The target was an anti-sigma factor antagonist from Actinomycetota.

Target sequence: MRGNPSPLNIVESRERTRTRVQLQGELDIATVPAVAERLHRLRDRHENVVLDLDELDFIDVRGMRLVLAAADDARRDGWSLAVTRGSRAVRLLLEILGIDDHLPHDGRIP

Starting binder: DIFEEIFRAFDDGDREERIGEEFGELLAELFRSFKRLARRSGGEIDDRTMQRFREVAREKLRDFRRRFEEYRRRQ

Computed backbone of the complex, before any changes:
């Protein structure tokens, strides 16, 4: 039996005004570099990006640092980046740590 | 905020990686505990149980914050 051993899938899709980058699986030290490179390329192309954390199963300290750094970069350089609130577990963790208020959330979807 | 300070200090390449590993272990433990709680509840955790979980988690993080601040003062 052959399975895909990758702990993270990065699913990029085009929306009318934005590029959605959905992360599925685990965002940790092993998978952070691939996500960082993808976001870097989109930034260099001046894409309007939504980083979608709603299908993440896990995020560690390095993953949280990546997301915070991307948000800081967007504020500093005017790059258009929004971050979803995350899966239930991810959202709860970010809320407890008090860092969800520092992320550029995608806003409410009715 | 102190948790933001912890994340920024973690990014500064602190040579005492043990404290950063302890923070990572604490977060992983909280994550696993929440998943176990959600599984036991069939995915529907009532408000009182959720509030109790938040309170315990915040206390553990507060205790870690105190230890982290002590560590930083000794550097």
């Amino acid at each position: 039996m052959r399975g895909n051993p990758s702990p993270l899938n990065i699913v990029e899709s085009r929306e009318r005004t934005r590029t959605r980058v959905q992360l599925q699986g685990e965002l940790d030290i092993a998978t952070v570099p691939a996500v960082a490179e993808r976001l870097h390329r989109l930034r260099d192309r001046h894409e309007n990006v939504v980083l979608d954390l709603d299908e993440l199963d896990f995020i560690d300290v390095r993953g949280m640092r990546l997301v915070l750094a991307a948000a800081d970069d967007a504020r500093r350089d005017g790059w258009s980046l929004a971050v979803t609130r995350g899966s239930r577990a991810v959202r709860l963790l970010l809320e407890i740590l008090g860092i969800d208020d520092h992320l550029p959330h995608d806003g409410r979807i009715p | 905020d102190i948790f933001e300070e912890i994340f920024r200090a973690f990014d500064d390449g602190d040579r005492e990686e043990r404290i950063g590993e302890e923070f990572g272990e604490l977060l992983a433990e909280l994550f696993r505990s929440f998943k176990r709680l959600a599984r036991r509840s069939g995915g529907e955790i009532d408000d009182r149980t959720m509030q109790r979980f938040r309170e315990v988690a915040r206390e553990k993080l507060r205790d870690f914050r105190r230890r982290f601040e002590e560590y930083r003062r000794r550097q």

Every structure and binding outcome here was predicted by computation, and none was measured.

The first candidate changed the binder from G to E at position 20 and F to I at position 64. Binding was predicted to be favoured over the starting design. Neither position held a steady contact with the target before or after, so direct contacts did not explain the gain. Elsewhere, binder R8 formed a salt bridge with target D72, though it also approached the like-charged target R75. Both mutations were kept, making this the incumbent, or best design so far.

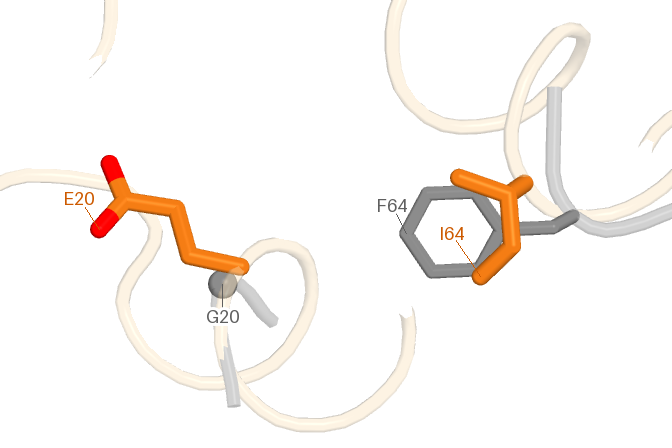
G to E at position 20 and F to I at position 64, with old side chains gray, new ones orange and no target residue (blue in other close-ups) near enough to draw. Dashes in these pictures mark polar contacts in a single prediction; the text goes by what most predictions agree on, which may be fewer bonds.

A to M at position 28 was predicted to leave binding about the same. Both side chains lay against target F58 from the binder's second helix. Methionine's extra length found no new partner, and the incumbent stayed.

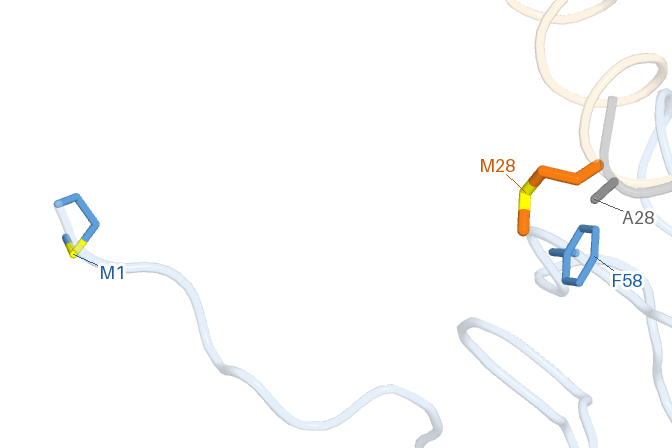
A to M at position 28, with target M1 and F58.

F to I at position 7 made the binder more potent than the incumbent in the predictions. In the first helix, the phenylalanine had touched target V61, M64, L68, L97 and I99. Isoleucine kept V61, M64 and L68, gave up L97 and I99, and added R65. Binder E4, R8 and F10 also picked up target I99, L68 and R62, respectively. I suspect the smaller hydrophobic side chain let its neighbours settle closer. The mutation was carried forward.

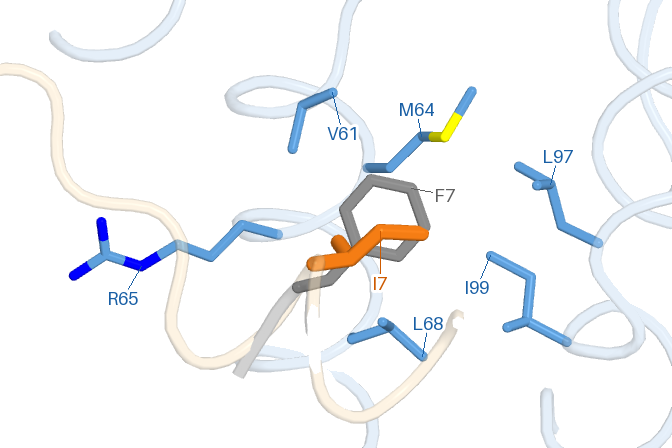
F to I at position 7, with target V61, M64, R65, L68, L97 and I99.

With F to V at position 3, predicted affinity decreased relative to the incumbent. Valine still reached target L97 from the first helix, but probably covered it less fully than the ring had. New contacts from binder L27 to target V61 and binder F53 to target I96 did not compensate, and the mutation was dropped.

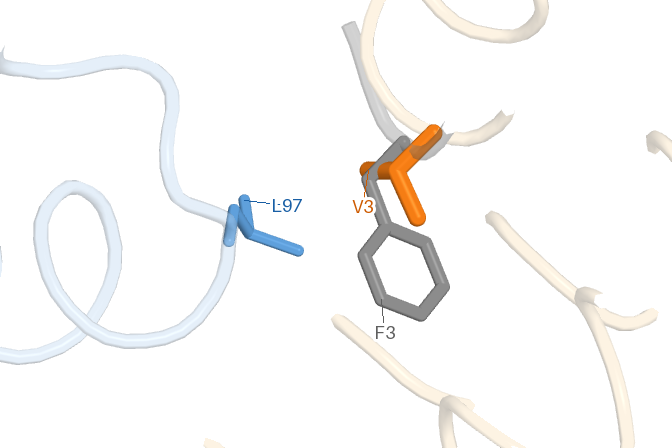
F to V at position 3, with target L97.

The way I read the prediction, F to P at position 34 with L to N at position 61 was a large loss for binding. No reliable complex emerged. Binder F34 had rested on target R88, A89 and L92, and binder L61, in the third helix, on target L97. Proline tends to disrupt a helix and asparagine is a poor partner for leucine, so either could have been responsible.

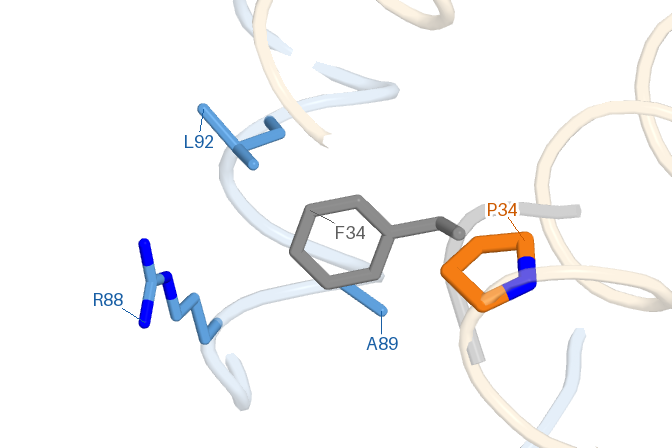
F to P at position 34, with target R88, A89 and L92.

As far as predicted binding went, F to L at position 3 with I to H at position 45 was strongly detrimental. Binder F3 had covered target L97, while binder I45, in a loop, had leaned on target R88. The variant could not be placed on the target with confidence. Losing the ring may have hurt, as it seemed to with valine, but the more polar histidine could also have contributed.

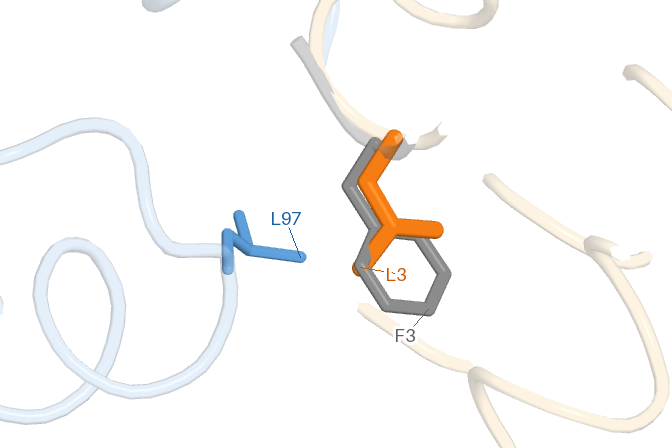
F to L at position 3, with target L97.

With F to L at position 10 and F to A at position 31, binding was predicted to be disfavoured. Binder F31 had reached from the second helix across target D57, F58, I59, A89, V90 and L93, whereas alanine met only F58. Binder L10 kept target V61 and the backbone hydrogen bond to target R65, but lost R62. Binder K35 also lost its hydrogen bond to the backbone of target D57. Emptying the largely hydrophobic site around position 31 looked the likelier cause, though the pairing left that unproven.

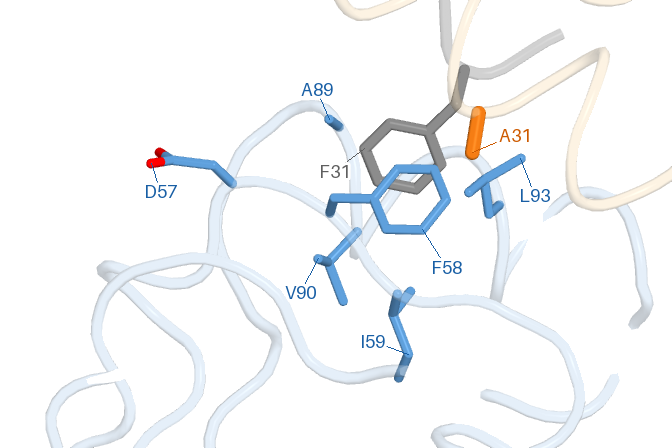
F to A at position 31, with target D57, F58, I59, A89, V90 and L93.

L to R at position 30 was predicted to weaken binding severely, and no credible bound arrangement was found. The leucine, in the second helix, had only grazed target L93, so a lost contact seemed too small an explanation. A long, charged side chain may have been intolerable beside that hydrophobic surface, or may have disturbed the binder's own packing.

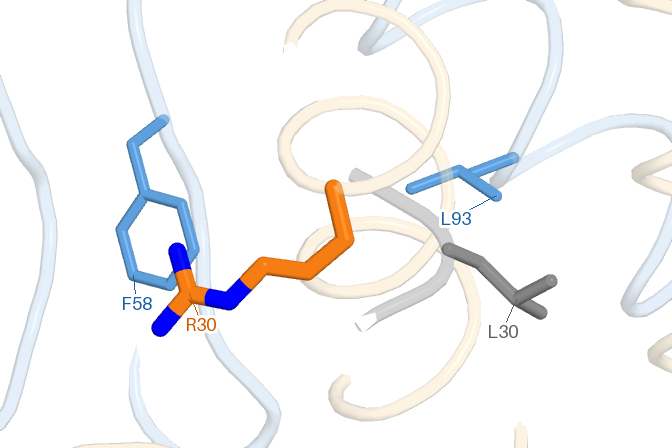
L to R at position 30, with the variant laid onto the earlier design's pose beside target F58 and L93.

D to L at position 12 with L to V at position 27 left the binder far less potent in the model. Binder D12, in a loop, had formed a salt bridge with target R62, and leucine made no lasting contact in its place. Binder L27 had spanned target M64 and L97, but the shorter valine reached only M64. Binder I7 also came off target V61 and M64. Both charge pairing and hydrophobic reach were lost, and their costs could not be separated.

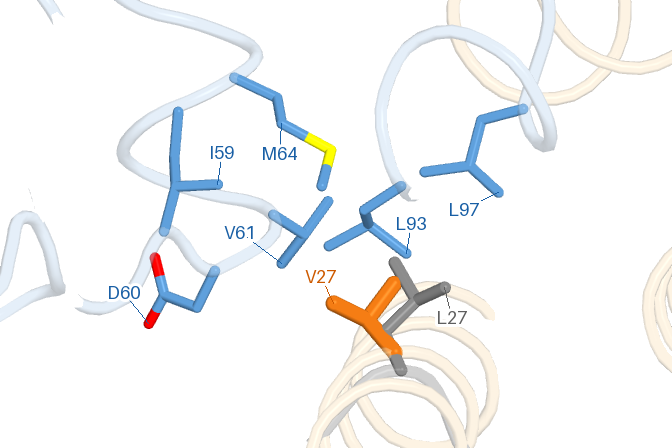
L to V at position 27, with target I59, D60, V61, M64, L93 and L97.

After F to S at position 34 and M to K at position 50, predicted affinity fell sharply. Serine lost target R88, kept A89 and L92, and hydrogen bonded to the A89 backbone. Lysine, in the third helix, retained methionine's contact with target L92 and added a salt bridge to target E95. However, the binder shifted, and its I7 left target V61 and M64. The new polar bonds apparently could not replace hydrophobic bulk around target L92.

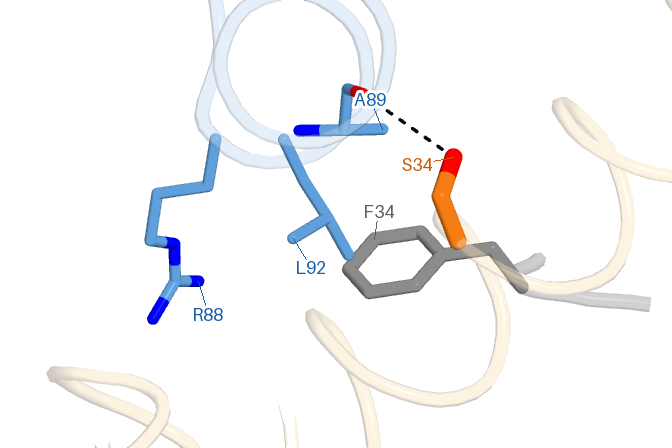
F to S at position 34, with target R88, A89 and L92.

I read F to I at position 34, made alone, as a predicted loss for binding. Isoleucine kept target A89 and L92 and traded R88 for L93 and I96, while binder I7 again slipped off target V61 and M64. Being hydrophobic was not enough here. Together with the proline and serine candidates, this suggested that the flat ring, which can lie along an arginine side chain, helped seat the binder.

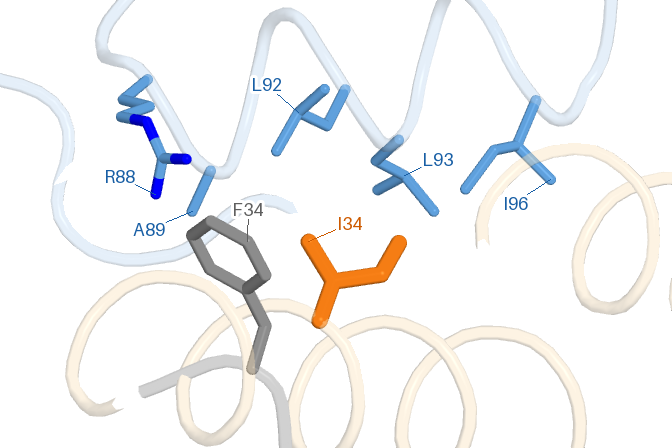
F to I at position 34, with target R88, A89, L92, L93 and I96.

For predicted binding, A to V at position 57 was highly detrimental. The alanine had sat against target I96 from the third helix, and with valine no trustworthy complex was obtained. There was probably little room for a branched side chain, and valine is also less comfortable in a helix.

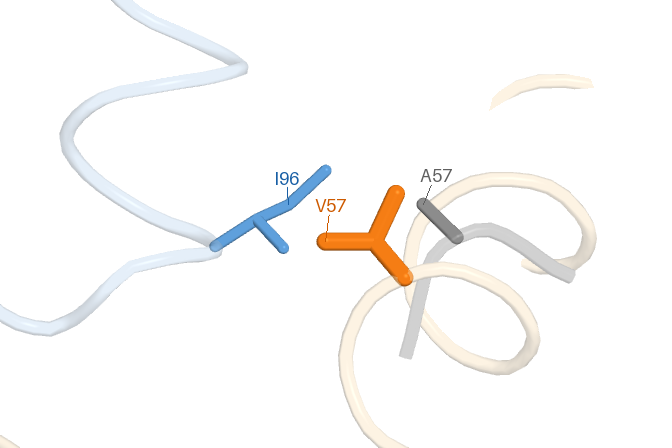
A to V at position 57, with the variant laid onto the earlier design's pose beside target I96.

Under D to I at position 1 and F to Y at position 10, predicted binding was essentially unaffected. Binder D1 had only brushed target L97 and G98, whereas isoleucine lay against G98, I99 and H102. Tyrosine gave up phenylalanine's contacts with target V61 and R62 and the backbone hydrogen bond to R65, which it now merely skimmed. Gains and losses may have cancelled, and neither mutation was kept.

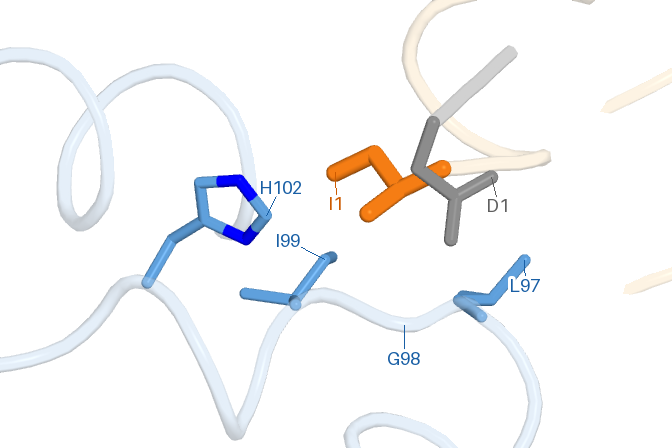
D to I at position 1, with target L97, G98, I99 and H102.

E to A at position 4 with G to N at position 24 was predicted to strengthen binding greatly. Alanine kept glutamate's contacts with target L68 and H102, though not I99, and removed a charge from a fairly hydrophobic spot. In the second helix, glycine had scarcely reached target V61, but asparagine lay against D60 and V61 and hydrogen bonded to the V61 backbone. Binder E20, introduced earlier, now touched target V61 and formed a salt bridge with target R62. Better anchoring on this stretch was a plausible explanation, although neither mutation was tested alone. The pair became part of the incumbent.

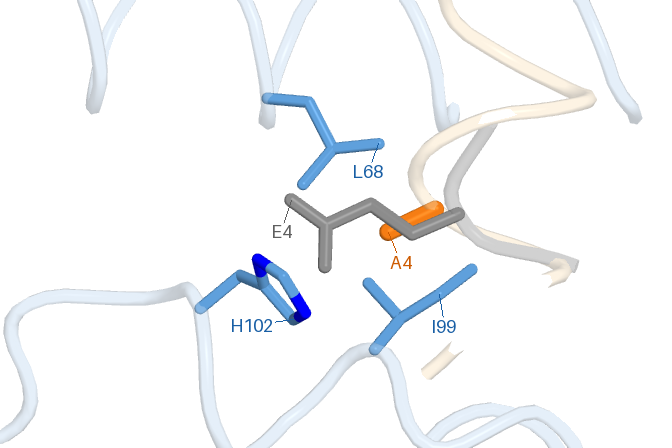
E to A at position 4, with target L68, I99 and H102.

F to L at position 10 with S to Y at position 41 gave a binder modelled as less potent than this new incumbent. Phenylalanine had rested on target V61 with a backbone hydrogen bond to R65, and leucine only just reached either. Position 41 had no stable target contact as serine or tyrosine. Binder A4 also lost target L68 and H102, and binder I7 lost target V61, hinting that the ring in the loop had steadied the first helix.

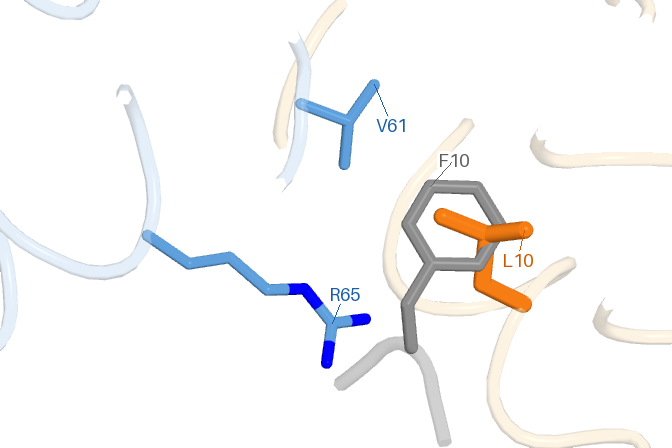
F to L at position 10, with target V61 and R65.

Predicted affinity decreased following F to H at position 3 and R to Q at position 58. Histidine still touched target L97, and glutamine, like arginine, only grazed target I96. In the third helix, binder R54 lost target L92 and binder A57 lost target I96. A more polar ring may have suited L97 poorly, but the mutation at position 58 could also have loosened the interface.

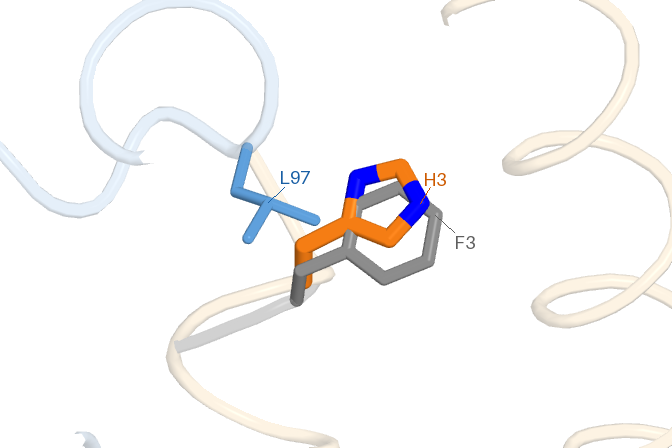
F to H at position 3, with target L97.

As I read the model, I to Q at position 45 with A to P at position 57 was a major loss for binding. Glutamine gave up isoleucine's faint contact with target R88, and the nearby backbone hydrogen bond from binder G43 to that arginine disappeared. Proline still met target I96, but binder R54 lost target L92 and binder L30 lost target L93. Proline may have distorted the third helix, which, like the valine result, would point to a need for a small, helix-friendly residue.

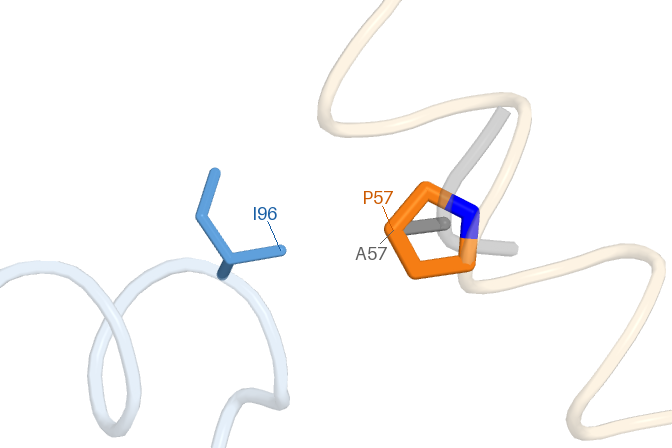
A to P at position 57, with the old binder laid onto the new pose beside target I96.

In terms of predicted binding, N to P at position 24 with A to I at position 28 was very detrimental. Proline lost asparagine's contacts with target D60 and V61, including the hydrogen bond. Isoleucine left target F58, where alanine had sat, and only brushed V61. Binder E20 came away from target V61 and R62. Methionine had been tolerated at position 28, so I suspect the proline, though branching at 28 may also have mattered.

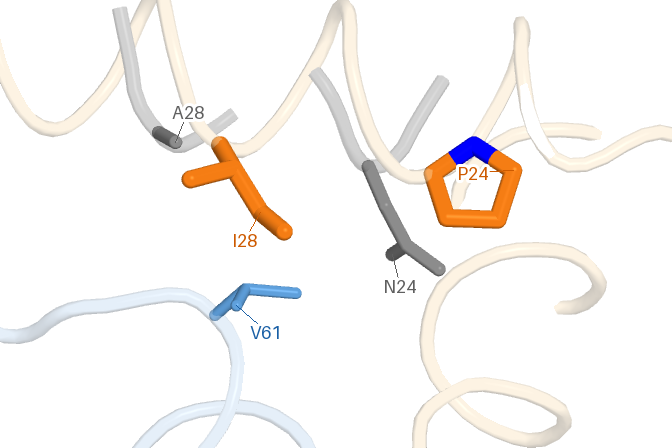
N to P at position 24 and A to I at position 28, with the old binder laid onto the new pose beside target V61.

The best design overall carried E to A at position 4, F to I at position 7, G to E at position 20, G to N at position 24 and F to I at position 64. It was predicted to bind far better than the starting design, with a confidently modelled interface.

Final binder: DIFAEIIRAFDDGDREERIEEEFNELLAELFRSFKRLARRSGGEIDDRTMQRFREVAREKLRDIRRRFEEYRRRQ

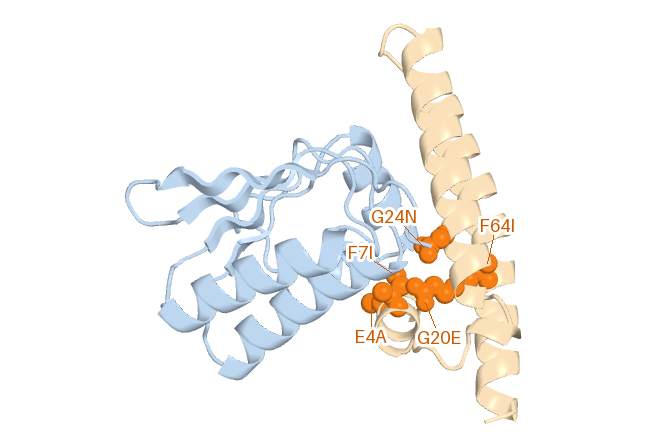
The whole final complex, with the target pale blue, the binder pale orange and side chains that differ from the start as orange spheres.

For this target, the predictions favoured closely fitted hydrophobic side chains. Single mutations supported binder F3 over valine at target L97, binder I7 over phenylalanine at target V61, M64 and L68, and binder F34 over isoleucine at target R88, A89 and L92. They also supported uncharged binder L30 beside target L93 and small binder A57 against target I96. Evidence from paired mutations was less certain, but favoured keeping binder F10 on target V61, binder L27 by target M64, binder F31 between target F58 and L93, and binder M50 and L61 on target L92 and L97.

Around that core, the best prediction had a small residue at binder position 4, binder N24 hydrogen bonding to the backbone of target V61, and acidic binder D12 and E20 paired with target R62. Binder R8 and R54 met target D72 and E95. The predictions argued against prolines in the contacting helices, branching at binder position 57, and trading hydrophobic packing for polar or charged groups, even when those made new bonds.